Mutations in a minibinder against 4a-hydroxytetrahydrobiopterin dehydratase

The target was 4a-hydroxytetrahydrobiopterin dehydratase from Bacteroidia, possibly a single domain of it, with this sequence: MNILIDQGWSEIDSKLIKNYVLTNFVEAINFINLIAESAENMDHHPDLKLYNYKNVRITLTTHSSGRITDKDIDLAKQVDQIYESMK

The site was a largely helical surface, faced by the beta strands of a 93-residue minibinder. All structures and binding effects described here were computed, and none was measured. The binder started from this sequence: SLVRLRIRRSKDKIKSIFRKNGARVVQAGNVIAVFIEIEGKPLLVNFKIEIDEGEKSVQAVVERENVDLVIDFLKEKGGNVEYEIEKEYSANQ

Predicted structure:
């Protein structure tokens, strides 16, 4: 948890939230598609919002438990790993 | 913590090694994401494809704790390979 906060994740209302800025619209779509592959691989899915054409917000929580679980933390780490690989 | 490696092997060879050994390989833009289990550990390894690269090396982003697993796997399945750590990310970046 502390590592995610240091990487810019916020914990709000039992959800992990982080906003990303990509270079352009196509790169934002590429980012989302890679996240989708991680989500399917883990069978755990975030909320995703693409807005202002190149911004992506990721929201993570475990709906069945109403709180943040290890699956949320693991997927958040994979999202950051994907973002770093795109730089 | 994440590290960025430079691995002295072409992207096509890397993709081939992972595909032949049970990995799921997905590409979006200039990133190739590899999902594989090595020694019972599920891993994500992301490779960046550079447009003007001479096909001799790739960059990879992995957790530092997984560097040896990934490199040893590549050596075992694809023969000896040279690599270096180009950048390490800390919690304070």
């Amino acid at each position: 948890m502390n590592i995610l906060i240091d990487q810019g994740w916020s914990e709000i209302d039992s959800k992990l939230i982080k906003n990303y800025v990509l270079t352009n619209f196509v790169e934002a779509i590429n980012f989302i598609n890679l996240i989708a592959e991680s989500a399917e691989n883990m069978d755990h899915h975030p909320d995703l919002k693409l807005y202002n054409y190149k911004n992506v917000r990721i929201t993570l929580t475990t709906h069945s438990s109403g709180r943040i679980t290890d699956k949320d933390i693991d997927l958040a780490k994979q999202v950051d790993q994907i973002y770093e690989s795109m730089k | 913590s994440l590290v960025r490696l430079r691995i002295r092997r072409s992207k096509d060879k890397i993709k081939s090694i992972f595909r032949k050994n049970g990995a799921r390989v997905v590409q979006a833009g200039n990133v190739i994401a590899v999902f594989i289990e090595i020694e019972g550990k599920p891993l994500l390894v992301n490779f960046k494809i550079e447009i003007d690269e001479g096909e001799k090396s790739v960059q990879a982003v992995v957790e530092r704790e997984n560097v040896d697993l990934v490199i040893d796997f590549l050596k075992e399945k694809g023969g000896n390979v040279e690599y270096e750590i180009e950048k390490e990310y800390s919690a304070n970046q």

One side of the site carried target residues Asn30, Leu34, Glu37, Ser38 and Asn41, and the other ran from Gln78 to the terminal Lys87. Each mutant was made from the best design so far, called the template, and compared with it.

R24N replaced an arginine on binder strand 2 that formed a salt bridge with target Glu37 and hydrogen-bonded to its backbone. The mutation was predicted to weaken binding. The asparagine only grazed Glu37, although binder Asn46 gained a hydrogen bond to target Gln81. A short, neutral side chain probably lacked the reach and charge to pair with the glutamate.

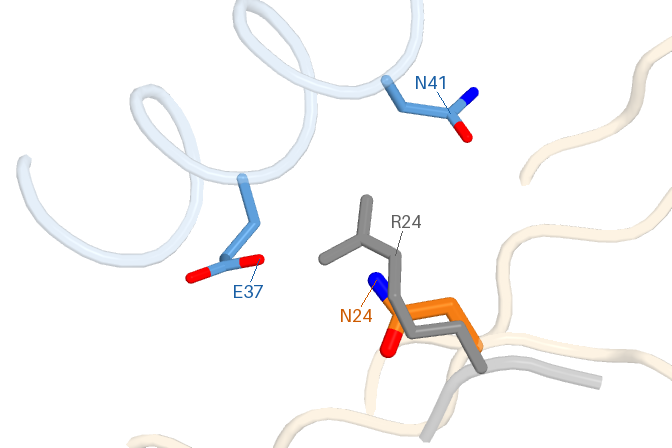
R24N is shown with target Glu37 and Asn41, the old side chain in gray, the new one in orange and target residues in blue. Dashes in these pictures mark polar contacts in a single prediction; the text counts only contacts that most of the models share.

R4S, on strand 1, removed an arginine that hydrogen-bonded to the backbone of target Glu84. The modelled interaction stayed about the same, and the template was retained. Serine made no lasting contact, while binder Asn46 bonded to the backbone of target Gln81 and binder Lys48 settled against target Ser85. Either the arginine's bond was worth little or these contacts made up for it.

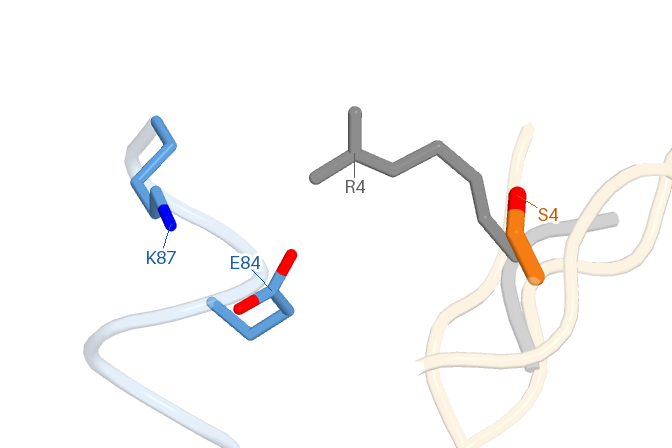
R4S is shown beside target Glu84 and Lys87.

V45M+Y89V changed a strand 4 valine that brushed target Gln81 and a strand 6 tyrosine that lay against target Glu84. The modelled interaction got weaker. Neither new residue held a target contact, and binder Leu2, Val31 and Leu44 each lost part of their hold. Losing the aromatic ring was a plausible cause, but its effect could not be separated from the methionine's.

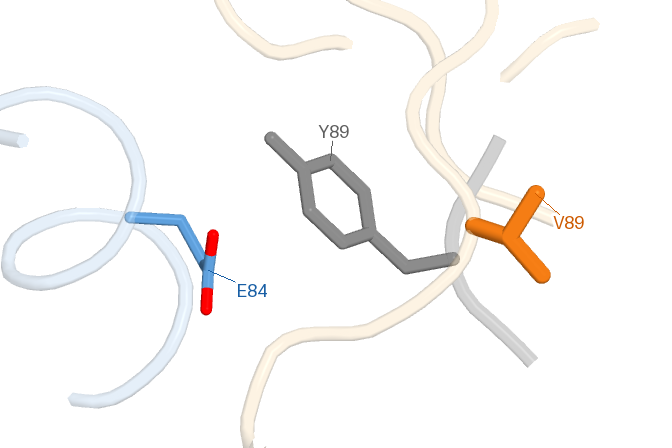
Y89V is shown with target Glu84.

V26N put an amide in place of the strand 2 valine that rested on target Glu37. Predicted binding weakened. The mutant could not be placed reliably on the target, so its contacts offered no explanation. Valine may have been better at covering the glutamate's methylene groups, and it generally suits a strand better than asparagine does.

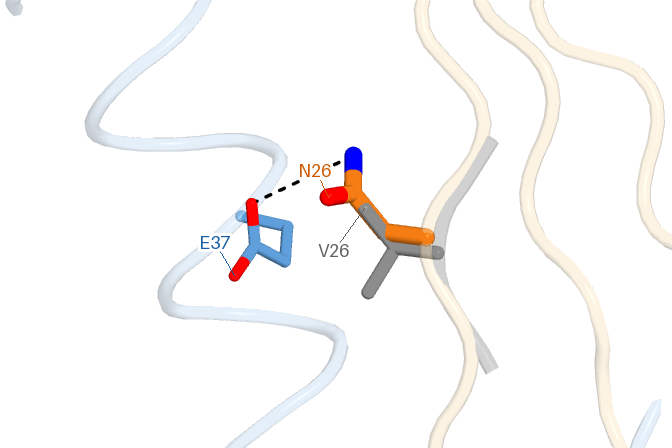
V26N is shown next to target Glu37.

L44F+K56P altered a strand 4 leucine that lay against target Gln78 and Gln81, with a backbone hydrogen bond to the latter, and a strand 5 lysine with no regular target contact. The pair was predicted to strengthen binding and became the template. Binder Phe44 kept the leucine's contacts and also reached target Ile82, while the proline stayed out of the interface. Binder Asn46 and Tyr89 gained hydrogen bonds to target Gln81 and Glu84, respectively, and binder Leu2 slipped off that glutamate. The larger ring probably buried more nonpolar surface, though the proline could also have contributed.

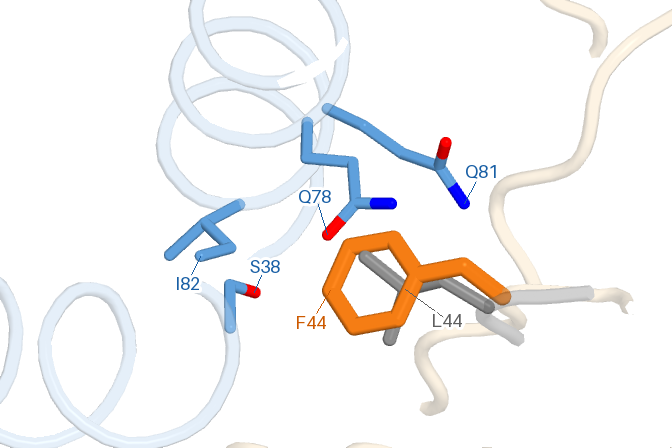
L44F is shown among target Ser38, Gln78, Gln81 and Ile82.

F44L+I51T took away the ring that touched target Gln78, Gln81 and Ile82, and changed a strand 4 isoleucine outside the interface. The modelled interaction became weaker. Leucine kept both glutamines but lost Ile82, the threonine found no partner, and binder Leu2 returned to target Glu84. With binder Pro56 still present, this pointed toward the phenylalanine as the useful part of the earlier pair, although I51T may have had its own cost.

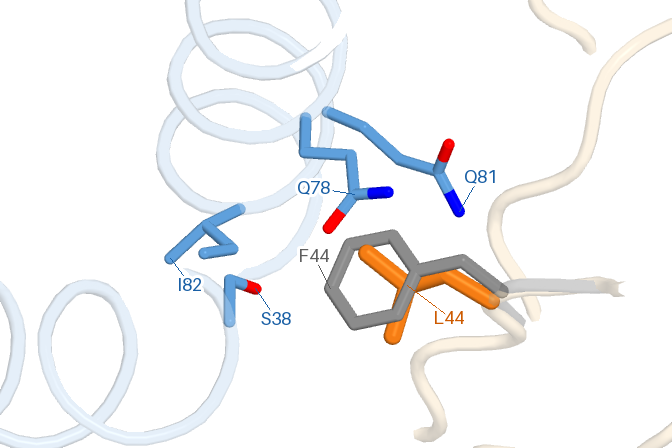
F44L is shown with target Ser38, Gln78, Gln81 and Ile82.

K48T shortened the strand 4 lysine that hydrogen-bonded to the backbone of target Lys87. Binding was predicted to weaken. Threonine bonded to the backbone of target Ser85 instead, apparently an unequal exchange. A long, positively charged side chain may have been better suited to the end of the target chain.

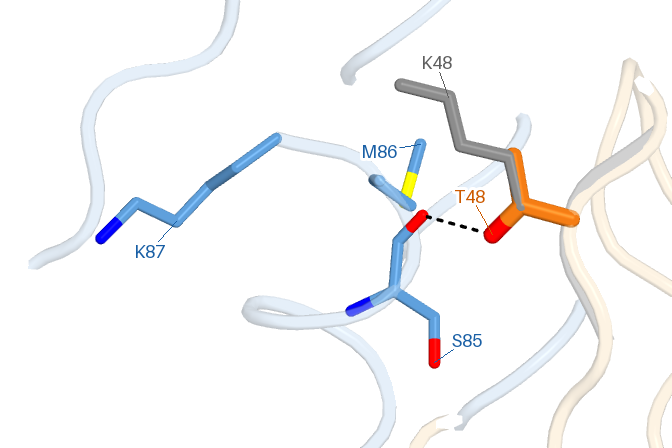
K48T is shown near target Ser85, Met86 and Lys87.

K48W exchanged the same lysine, with its bond to target Lys87, for tryptophan. The modelled interaction got much weaker, and no dependable bound arrangement emerged. Like threonine, tryptophan lacked the charge and flexible reach of lysine, and its bulky ring may also have crowded the target.

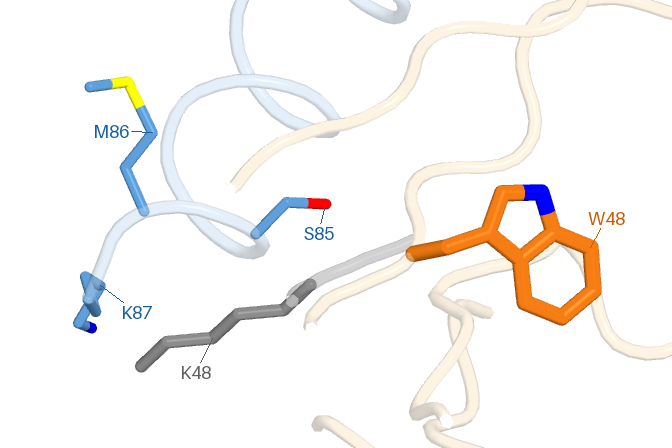
K48W is shown near target Ser85, Met86 and Lys87.

A91E introduced a charge in the binder's terminal loop, where the template's alanine rested against target Ile3. Predicted binding was essentially unchanged, and the mutation was not kept. The glutamate hardly met Ile3, which suggested that this peripheral contact contributed little.

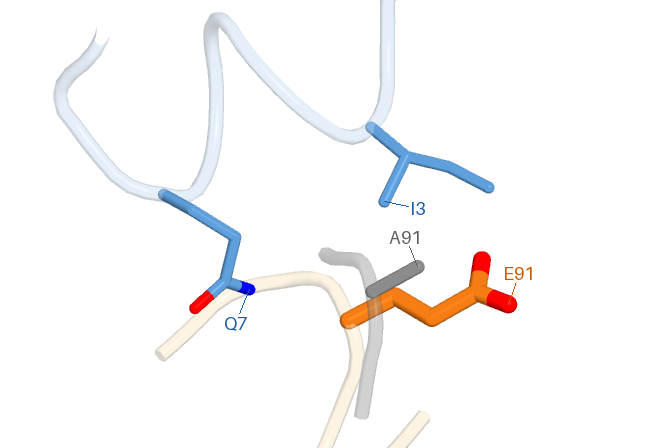
A91E is shown with target Ile3 and Gln7.

R24L+A28L placed two leucines on strand 2, replacing the arginine paired with target Glu37 and an alanine tucked against target Asn30 and Leu34. Together they were predicted to weaken binding greatly, and the binder's position became uncertain. Leucine could not supply the salt bridge, and it may have been too large for the alanine's space. How the cost divided between them was unresolved.

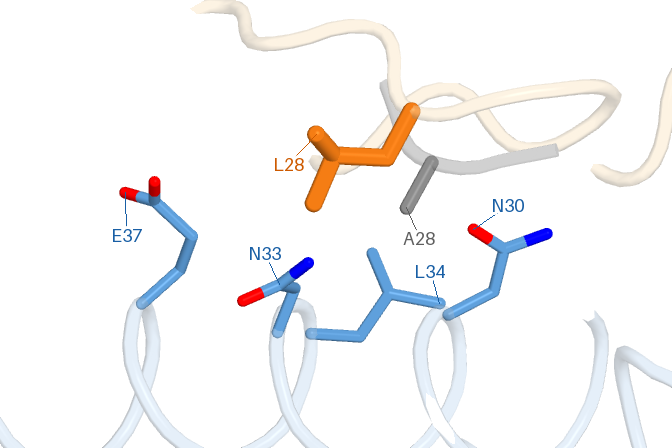
A28L is shown with target Asn30, Asn33, Leu34 and Glu37.

V31T+V61N made two binder valines polar. Val31, on strand 3, sat against target Leu34, Ser85 and Met86. Val61, on strand 5, touched target Glu84 and Ser85 and made a backbone hydrogen bond to target Gln81. The modelled interaction was far weaker, with no trustworthy placement from which to read contacts. Burying polar groups without suitable partners was a likely penalty, though neither mutation was tested alone.

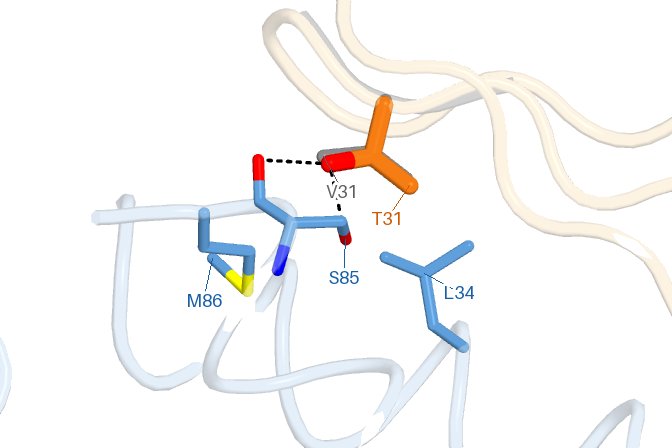
V31T is shown with target Leu34, Ser85 and Met86.

L43I swapped a strand 4 leucine, which had no persistent contact with the target, for its isomer. This was predicted to strengthen binding greatly, and the mutant became the template. Isoleucine also stayed off the target, and the only gain was binder Leu2 meeting target Glu84 again, too little to explain so large an effect. The beta-branched side chain may have steadied the strand carrying binder Phe44, Asn46 and Lys48.

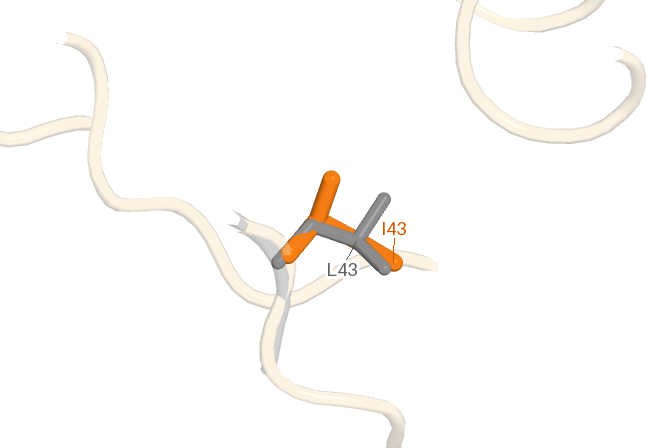
L43I is shown in the binder, with no target residue near enough to draw.

F44H+V45S changed neighbours on strand 4: the phenylalanine against target Gln78, Gln81 and Ile82, and the valine that skimmed Gln81. Predicted binding fell sharply. Histidine still touched Gln78 and Ile82, kept the backbone bond and added a hydrogen bond to Gln78, but no longer packed against Gln81. Binder Asn46 traded its bond to target Gln81 for contact with target Ile82, and binder Leu2 left target Glu84. The more polar ring may have covered this patch poorly, or serine may have loosened the strand.

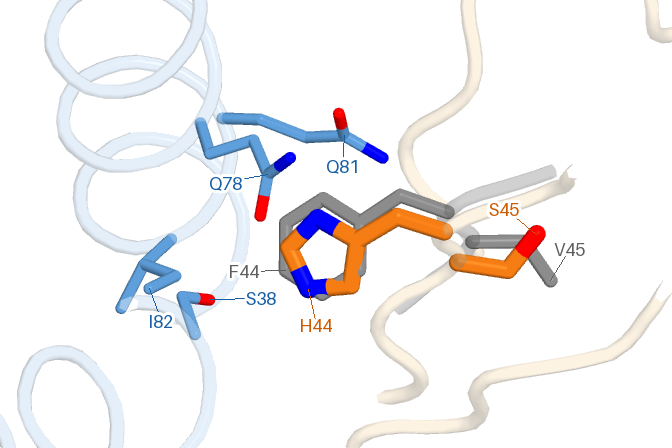
F44H+V45S is shown with target Ser38, Gln78, Gln81 and Ile82.

D52Y+E86I replaced acidic residues on binder strands 4 and 6, neither in sustained contact with the target. The modelled interaction got stronger, and both mutations entered the template. The new side chains also lay outside the interface, and binder Asn46 lost its hydrogen bond to target Gln81, so the contacts did not account for the gain. Better strand-forming residues or less negative charge near an acidic site were possible reasons.

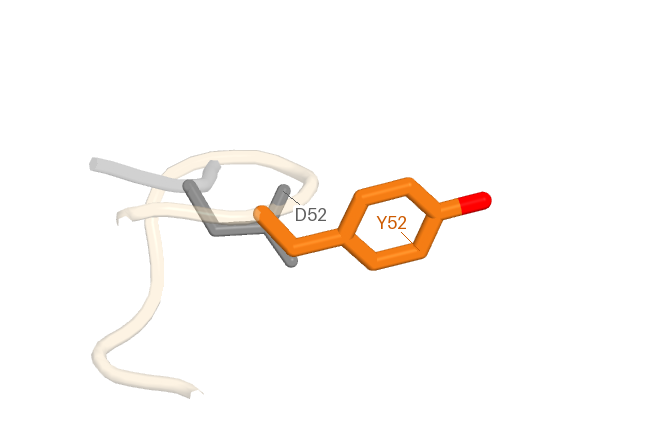
D52Y is shown in the binder, with no target residue close enough to include.

V62L enlarged a strand 5 valine that lightly touched target Gln81. Predicted binding held about level, so the template kept its valine. Leucine made the same glancing contact, and binder Asn46 regained its bond to target Gln81. That bond had now appeared in mutants with stronger, weaker and unchanged predicted binding, making it a poor guide.

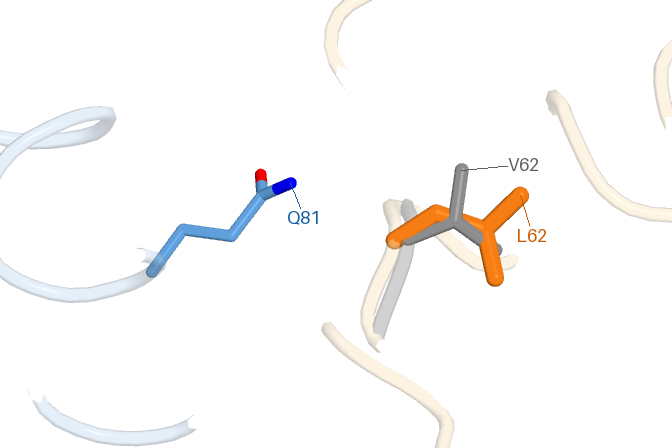
V62L is shown beside target Gln81.

F44L+Q93N changed the phenylalanine covering target Gln78, Gln81 and Ile82, along with the binder's terminal glutamine, which made a backbone hydrogen bond to target Gln7. The combination was predicted to weaken binding. Leucine again fell short of Ile82 and the new asparagine only brushed target Asp6, while binder Asn46 bonded to target Gln81. Both mutants that restored leucine had thus fared worse, supporting a role for the ring, although each carried a second mutation.

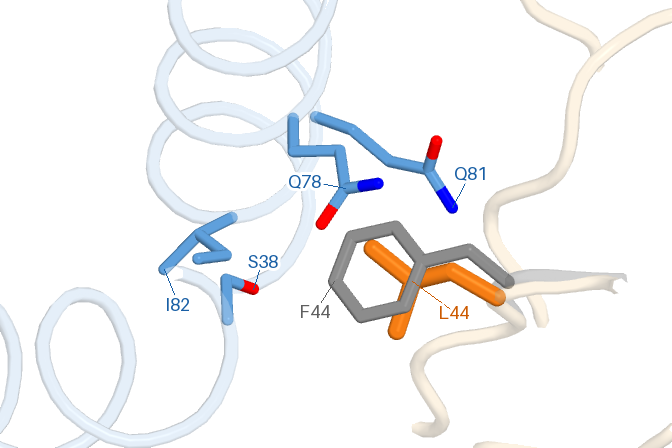
F44L is shown among target Ser38, Gln78, Gln81 and Ile82.

L2E+F35L altered a strand 1 leucine lying on target Gln81 and Glu84, and a strand 3 phenylalanine spanning target Glu37, Ser38 and Asn41. The modelled interaction became much weaker. The new glutamate scarcely reached Gln81, and the new leucine retained only Asn41. Binder Val31, Asn46 and Val61 all lost target Ser85, while binder Lys48 picked up target Met86, suggesting that the sheet had shifted. Repulsion from target Glu84, loss of the broad ring, or both could have been responsible.

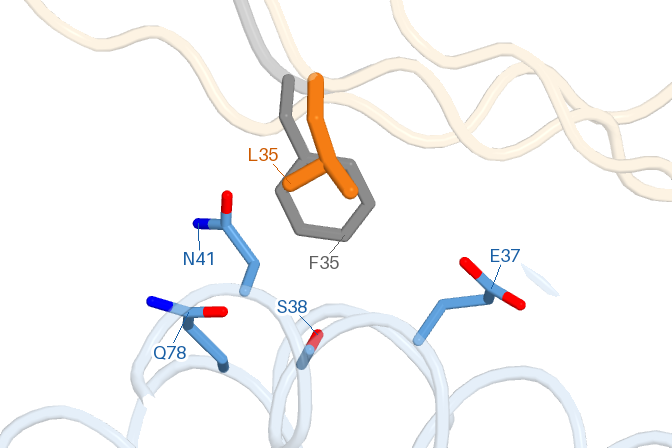
F35L is shown with target Glu37, Ser38, Asn41 and Gln78.

The best design carried L43I+L44F+D52Y+K56P+E86I. It had a confidently modelled interface and was predicted to bind far more strongly than the start. Its sequence was: SLVRLRIRRSKDKIKSIFRKNGARVVQAGNVIAVFIEIEGKPIFVNFKIEIYEGEPSVQAVVERENVDLVIDFLKEKGGNVEYEIIKEYSANQ

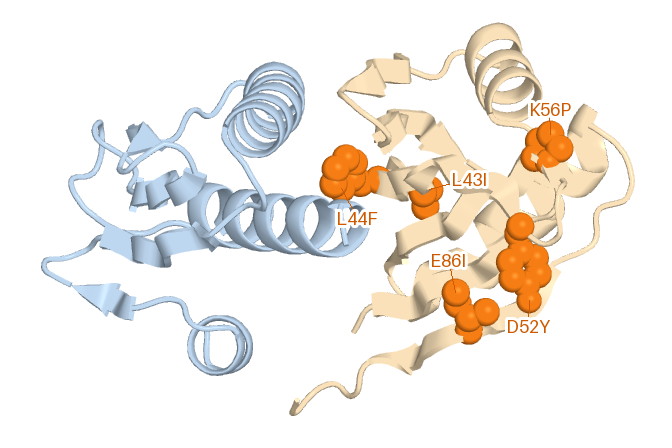
The whole final complex is shown with the target in pale blue, the binder in pale orange and side chains that differ from the start as orange spheres.

Overall, the predictions favored a sheet that laid nonpolar side chains across the target's helices. At binder position 44, designs with phenylalanine, which covered target Gln78, Gln81 and Ile82, did better than those with leucine or histidine. Binder Phe35 and Val26 covered the area around target Glu37, the small Ala28 fitted against target Asn30 and Leu34, and binder Leu2, Val31 and Val61 lay around target Glu84 and Ser85. Of these, only Val26 was changed alone, so the other preferences rested on paired mutations.

Around that patch, the predictions favored long, positively charged side chains at binder position 24, for target Glu37, and position 48, for the backbone of target Lys87. They also favored isoleucine at binder position 43 and the Tyr52 and Ile86 pair, none of which held a target contact. Binder Tyr89 seemed worth keeping against target Glu84, while binder positions 4, 62 and 91 each tolerated the one substitution tried. The changes to avoid, on these predictions, were polar or acidic residues in the nonpolar patch, smaller replacements for its aromatic rings, loss of binder Arg24 or Lys48, and probably extra bulk at binder position 28.